Fitting a nanobody to ckrop_1174

How do you grip a surface where oily and charged side chains sit side by side? That is the problem posed by ckrop_1174, a UPF0102 protein from Corynebacterium. Its largely helical site mixes leucines and aromatic rings with arginines and acidic residues, and whatever covers them must compensate for the water it displaces. All structures and binding outcomes here are computed predictions, not laboratory measurements.

The target: MGTDGSTQTQLCLDDDYASAFVGSCSTRLLGRWGEDRAAEWLVRQGFVIVDRNWRFRGGELDIVATLNTDARNSPAVCAVVEVKTRRTQFFGGGVEAITRKKQQTLRRGMSQWLAAHPDVHPQFIRIDLIDIAVHPPSEAMPWRCSLEHFEEVA

The starting nanobody: QVQLVESGGGLVQPGGSLRLSCAASGFTFSDSMMTWVRQAPGKGPEWIAVIFSSGDSDRTDSTKGRFTISRDNAKNTLYLQMTSLKPEDTALYYCAKPGGFFDPKTYRGPGTQVTVSS

A model of the two together, with the target as the first chain:
Amino acid sequence: MGTDGSTQTQLCLDDDYASAFVGSCSTRLLGRWGEDRAAEWLVRQGFVIVDRNWRFRGGELDIVATLNTDARNSPAVCAVVEVKTRRTQFFGGGVEAITRKKQQTLRRGMSQWLAAHPDVHPQFIRIDLIDIAVHPPSEAMPWRCSLEHFEEVA
Amino acid sequence: QVQLVESGGGLVQPGGSLRLSCAASGFTFSDSMMTWVRQAPGKGPEWIAVIFSSGDSDRTDSTKGRFTISRDNAKNTLYLQMTSLKPEDTALYYCAKPGGFFDPKTYRGPGTQVTVSS
């Protein structure tokens, strides 16, 4: 049920500035950079970004986005999108699943977000994961960034 | 098209201050992450400071406590306030709009020269 919904893309970071920033910035800044990349991706997939970094008691929703097939206030999908951004090394595992505790936190946030936005009536509500991995250069390859969008992970 | 034009550079004594400006056009400035980068003679580019659309910002360790990035979205302008300038800060300073997935090119202006000398 939705575990095969991942989509991937890749970007080469082939200018010296982008490589220097992404390779050396703090984890916090890398996370902010990654959230911007995720928002760009979602818009290209037809989503409308309706909120970002929305704070609630117990946590924060990275991105709330809607995919609307028919109506402005009745989107087909409302997704809470968790964004993970990381630098990979040759010890990199695959994408880590969202923990049960984190899933519960995101579901509470989603409920609170909908309560705060009573004009939004989605037909389907889901939690998505976007994983952004930054890959260091090799002799033949510049810094690269990959993005994988996993739909309905919870 | 994306245009970035820096100003405010010049010759200053060690310990002095300068405020750099970057006028931006050709894109939605308020939605964009913006950066300051410097390049000293014979060296590669070094990012100095970054500011996100949220206003969240940071700067590299070498300028911590001395340089402050800010933005005025109503005027489409990026700023770098520099204080306690040292000869090591001598460089061409330029602002940049980093690339993304759908426009991977980084845009930057011609730069403004900062020279710190007695």

Numbering runs sequentially along each chain, with no antibody scheme. Every change is in the binder, and each mutant is built on, and compared with, the best design so far.

Problem: Binder D56, in CDR2, forms salt bridges with target R28 and R32, while P98, in CDR3, rests against target Y17. Is D56G/P98Q an upgrade?

Solution: No, more of a predicted sidegrade, so the starting design stays. G56 has no stable contact, and Q98 only grazes target A18, V22 and W33. The salt bridges may be worth little, though the two changes could also offset each other.

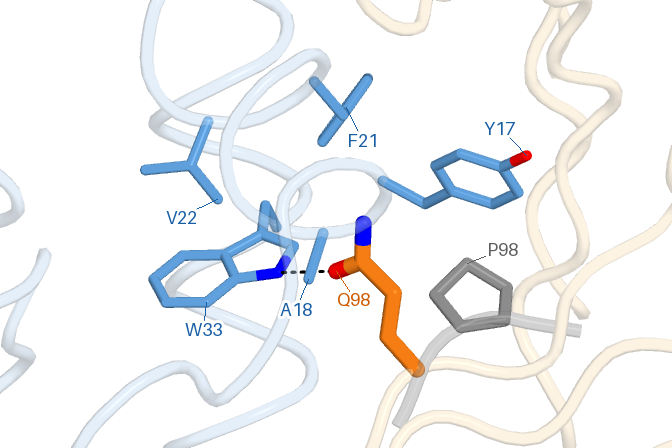
P98Q near target Y17, F21 and W33, with the old side chain gray, the new one orange and target residues blue. Each close-up shows one of several predicted models, with close polar atoms joined by dashes; only those that persist from model to model count as bonds in the text.

Problem: P104, in CDR3, has no lasting contact with the target. Would P104L make the binder better?

Solution: Probably not; the prediction looks worse. L104 reaches target L11 and binder R108 picks up target Y17, but binder P98 and F102 lose their contacts with target Y17 and E40, respectively. Proline restricts the backbone, so it may be holding the loop in a useful shape.

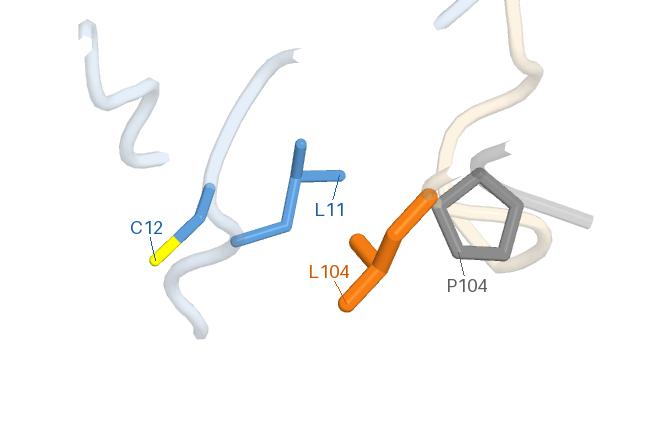
P104L beside target L11 and C12.

Problem: D58, in CDR2, lies against target L29. Does D58E reduce the binder's affinity?

Solution: No, predicted affinity stays about level, and D58 is retained. The longer glutamate still touches target L29 and adds a hydrogen bond to target S26, which may merely replace one with water.

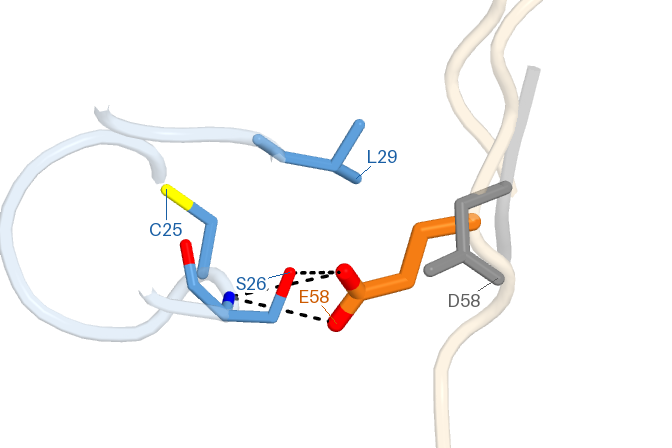
D58E with target C25, S26 and L29.

Problem: T35, in CDR1, makes no consistent target contact. How does binding shift, if at all, with T35R?

Solution: Predicted binding shifts sharply downward, and the binder can no longer be placed with confidence. There are no reliable contacts to interpret, but a long, charged arginine may not fit where the small threonine sits.

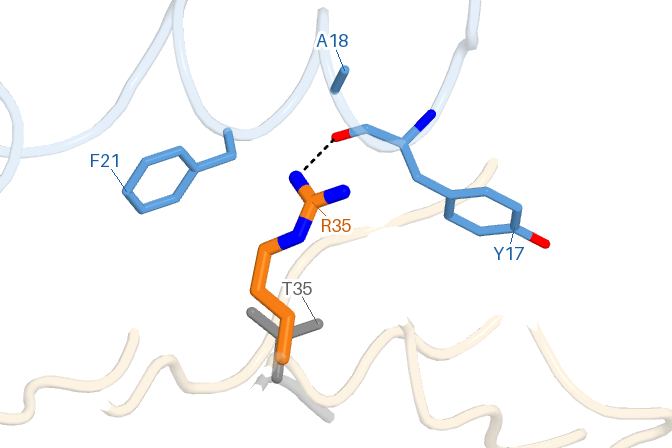
T35R with target Y17, A18 and F21.

Problem: Binder D56 still pairs its charge with target R28 and R32. Is D56Y an upgrade?

Solution: Yes, a predicted upgrade, and it becomes the best design so far. Y56 hydrogen-bonds to target R28 and lies against R28, L29 and R32. Arginine offers a carbon chain and a flat end as well as a charge, so a ring covering those surfaces and the nearby leucine plausibly earns more than the salt bridges did.

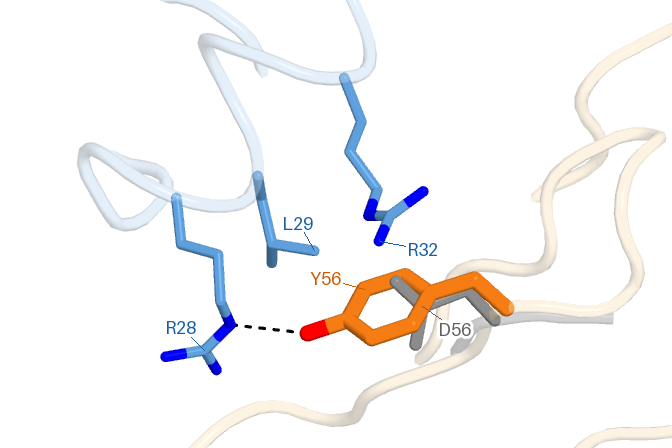
D56Y among target R28, L29 and R32.

Problem: In CDR2, V50 touches target F21 and L29, and F52 touches target L29, R32 and W33. Would V50L/F52D make the binder better?

Solution: Probably not; it is modelled as worse. L50 adds target C25, and D52 forms a salt bridge with target R32 but gives up W33. Binder Y56 also slips off target R32. Despite gains by binder M33, W47 and P98, losing the ring may be too costly, although this pair cannot isolate either change.

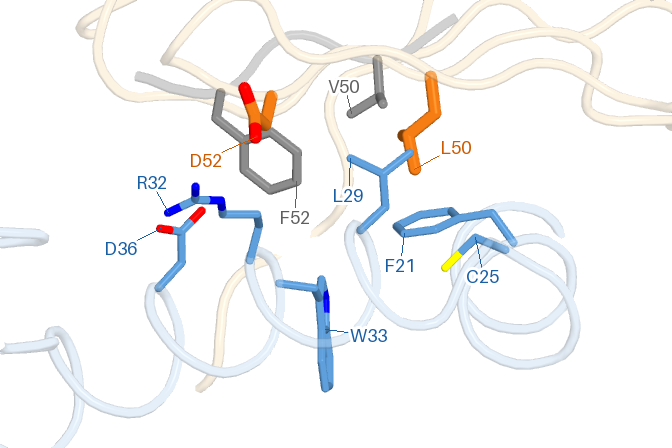
V50L/F52D with target F21, C25, L29, R32 and W33.

Problem: In CDR3, G100 brushes target L11, R37 and E40. Its neighbor F101 contacts target T9, L11, R37, C145 and L147, with a backbone hydrogen bond to E40. Does G100S/F101L reduce affinity?

Solution: No, it raises predicted affinity, and both changes carry forward. S100 touches as lightly as the glycine did. L101 keeps target T9, L11 and the backbone bond, and trades the other contacts for E40 and W41. Leucine may sit more comfortably against this helix, or serine may steady the loop; the credit belongs to the pair.

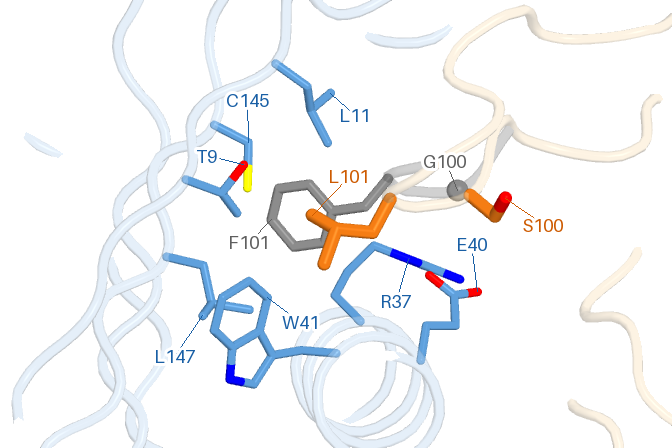
G100S/F101L with target T9, L11, R37, E40, W41 and L147.

Problem: Binder L101 now nestles among target T9, L11, E40 and W41. How does binding shift, if at all, with L101V?

Solution: Predicted binding hardly shifts, so leucine stays. V101 leaves target T9 and L11, sitting against R37, E40, W41 and R44 with backbone hydrogen bonds to E40 and R44. Nearby loop contacts also rearrange. This patch seems to accept more than one compact, oily side chain.

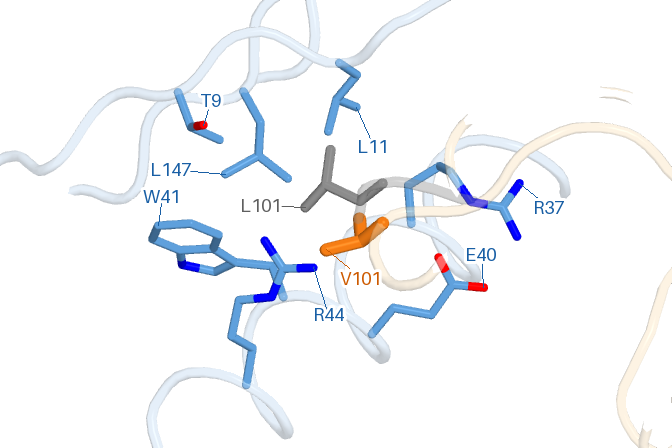
L101V with target T9, L11, R37, E40, W41 and R44.

Problem: Binder Y56 hydrogen-bonds to target R28 and covers L29 and R32, while F102, in CDR3, leans on target W41 and R44. Is Y56H/F102L an upgrade?

Solution: No, a large predicted downgrade. H56 touches and hydrogen-bonds to target R32 alone, and L102 only skims target R44, although binder L101 gains a backbone bond there. Thinner packing at both patches is a likely cause, with each change's share unknown.

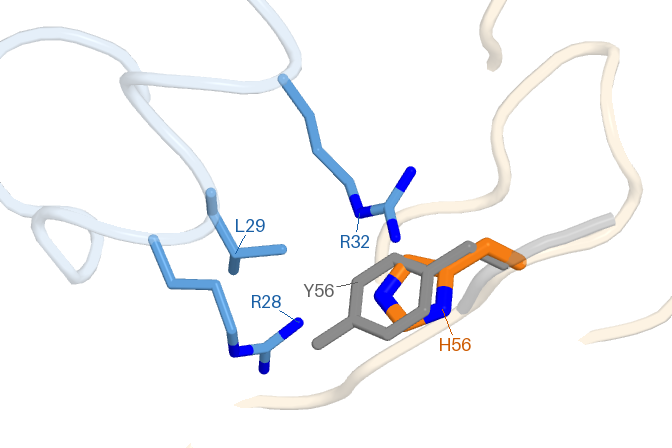
Y56H beside target R28, L29 and R32.

Problem: Binder Y56 offers a hydrogen bond to target R28 and a ring to L29 and R32. Would Y56F, which removes the hydroxyl, make the binder better?

Solution: Probably not; the prediction looks unchanged, and tyrosine stays. F56 contacts all three target residues without the hydrogen bond, suggesting that the ring does most of the work.

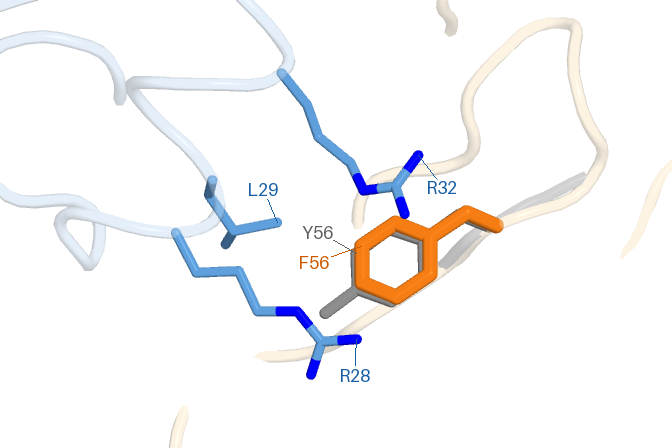
Y56F beside target R28, L29 and R32.

Problem: Binder F52 spans target L29, R32 and W33. Does F52M reduce affinity?

Solution: Yes, it reduces predicted affinity. M52 keeps only target R32, and binder Y56 loses its contact with that arginine. Being hydrophobic appears insufficient here: a broad, rigid ring may both cover the helix and support its neighbor.

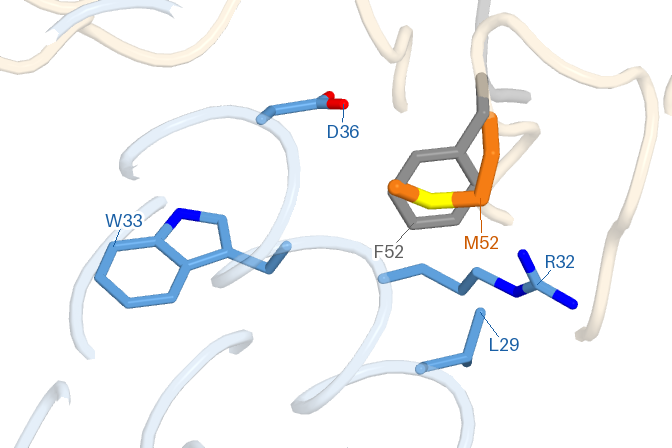
F52M with target L29, R32, W33 and D36.

Problem: Binder M33, in CDR1, sits against the rings of target F21 and W33. How does binding shift, if at all, with M33K?

Solution: Predicted binding falls steeply, and no trustworthy bound arrangement emerges. Lysine is long and flexible like methionine, so the likely trouble is burying its charge in an oily spot.

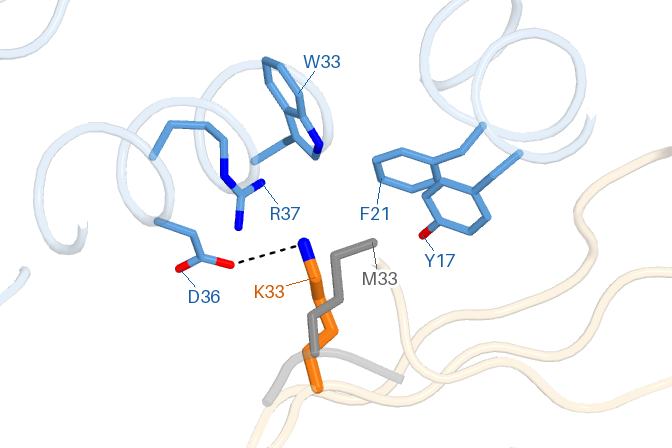
M33K with target Y17, F21, W33, D36 and R37.

Problem: Binder F52 and Y56 together engage target R28, L29, R32 and W33. Is F52V/Y56G an upgrade?

Solution: No, it is computed to be a major downgrade. V52 reaches only target R32, which G56 scarcely meets. Binder S53 gains a hydrogen bond to target D36, and binder Y94 replaces P98 on target Y17, but these apparently cannot make up for removing both rings.

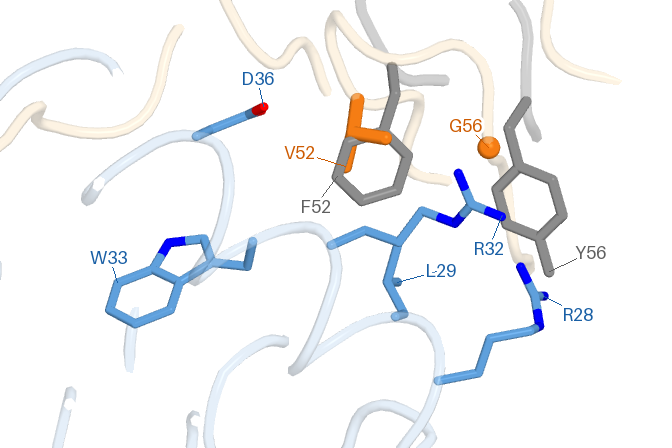
F52V/Y56G with target R28, L29, R32, W33 and D36.

Problem: G99, in CDR3, makes only glancing contact with target R37. Would G99Y make the binder better?

Solution: Probably not; modelled binding looks weaker. Y99 lies against target L13, D14 and Y17 and hydrogen-bonds to the backbone of L13 and D14. These added contacts do not explain the decline. Perhaps the loop needs a bend that glycine makes easily.

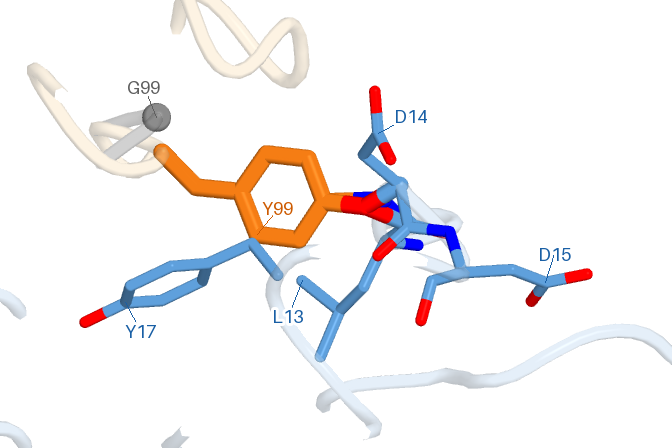
G99Y near target L13, D14, D15 and Y17.

Problem: Binder L101 contacts target T9, L11, E40 and W41. Does L101D, similar in size but charged, reduce affinity?

Solution: Yes, predicted affinity drops a long way. D101 touches only target R44 and loses the backbone bond to E40. A carboxylate is probably costly to bury here, especially beside the target's negatively charged E40.

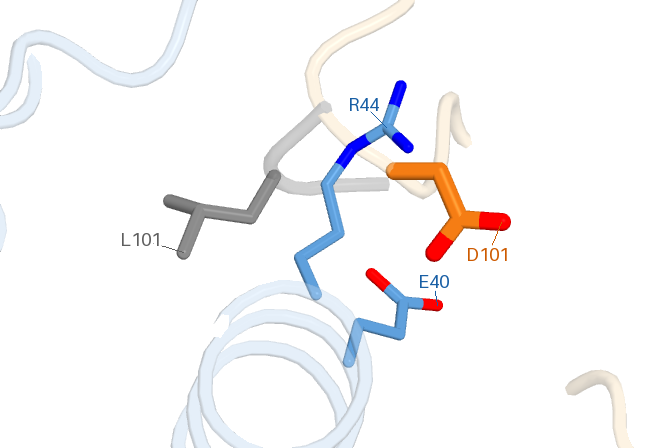
L101D with target E40 and R44, the old binder laid onto the new pose.

Problem: Binder P98 rests against target Y17. How does binding shift, if at all, with P98H?

Solution: Predicted binding shifts upward, making this the best design so far. H98 keeps target Y17, and the new contacts appear elsewhere: binder W47 and R108 hydrogen-bond to target S24 and Y17, respectively, and binder S100 settles against target E40. Histidine may offer the tyrosine a flat partner while letting the loop adjust.

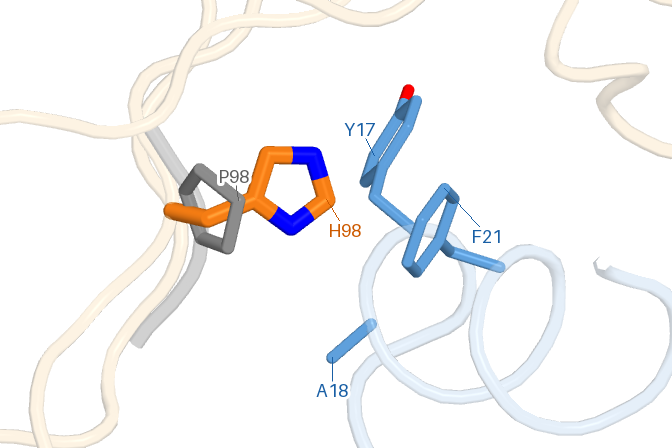
P98H with target Y17, A18 and F21.

Problem: S54, in CDR2, has no regular target contact, while binder L101 lies among target T9, L11, E40 and W41. Is S54E/L101N an upgrade?

Solution: No, a severe predicted downgrade. E54 gains a salt bridge with target R32, and N101 makes hydrogen bonds involving backbone atoms with target R37, E40 and R44. Yet N101 leaves target T9, L11 and W41, binder F102 also loses W41, and binder H98 moves from target Y17 to F21. The L101D result makes asparagine the likelier cause, though S54E may contribute.

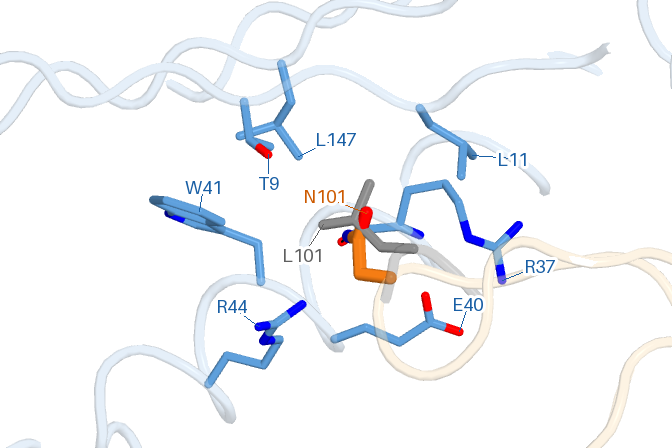
L101N with target T9, L11, R37, E40, W41 and R44.

The best design overall carries D56Y/P98H/G100S/F101L. It is predicted to bind far better than the start, with a confidently modelled interface.

Its sequence: QVQLVESGGGLVQPGGSLRLSCAASGFTFSDSMMTWVRQAPGKGPEWIAVIFSSGYSDRTDSTKGRFTISRDNAKNTLYLQMTSLKPEDTALYYCAKHGSLFDPKTYRGPGTQVTVSS

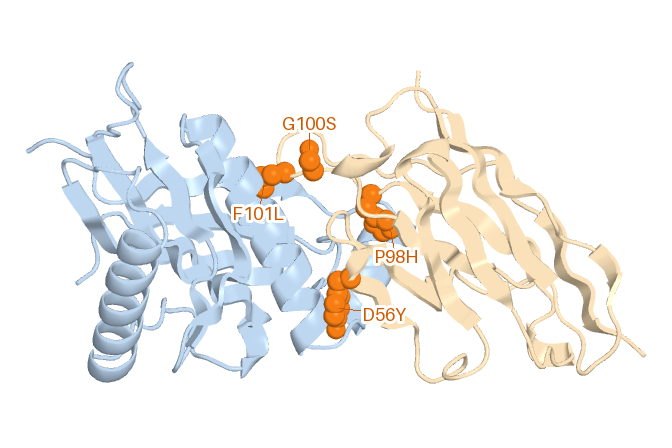
The final complex, with the target pale blue, the binder pale orange and side chains that differ from the start as orange spheres.

So what does this target want? The predictions favor broad packing, even around charged residues. Over target L29, R32 and W33, they favor aromatic rings in CDR2: phenylalanine at 52 and tyrosine or phenylalanine at 56. Binder M33 supplies an uncharged partner for target F21 and W33, while binder W47 and V50 cover target F21 and L29.

In CDR3, they favor histidine at 98 against target Y17, which binder V37, P45, T106 and R108 also surround. Position 101 suits leucine or valine, with its backbone bonded to target E40. Binder S100 and F102 belong to this preferred arrangement, the latter against target W41 and R44, though neither is tested alone.

The predictions argue against lysine at binder position 33, arginine at 35, a charged or probably any small polar residue at 101, and bulky replacements for G99 or P104. They also give little reason to chase an extra salt bridge or hydrogen bond when it costs existing packing.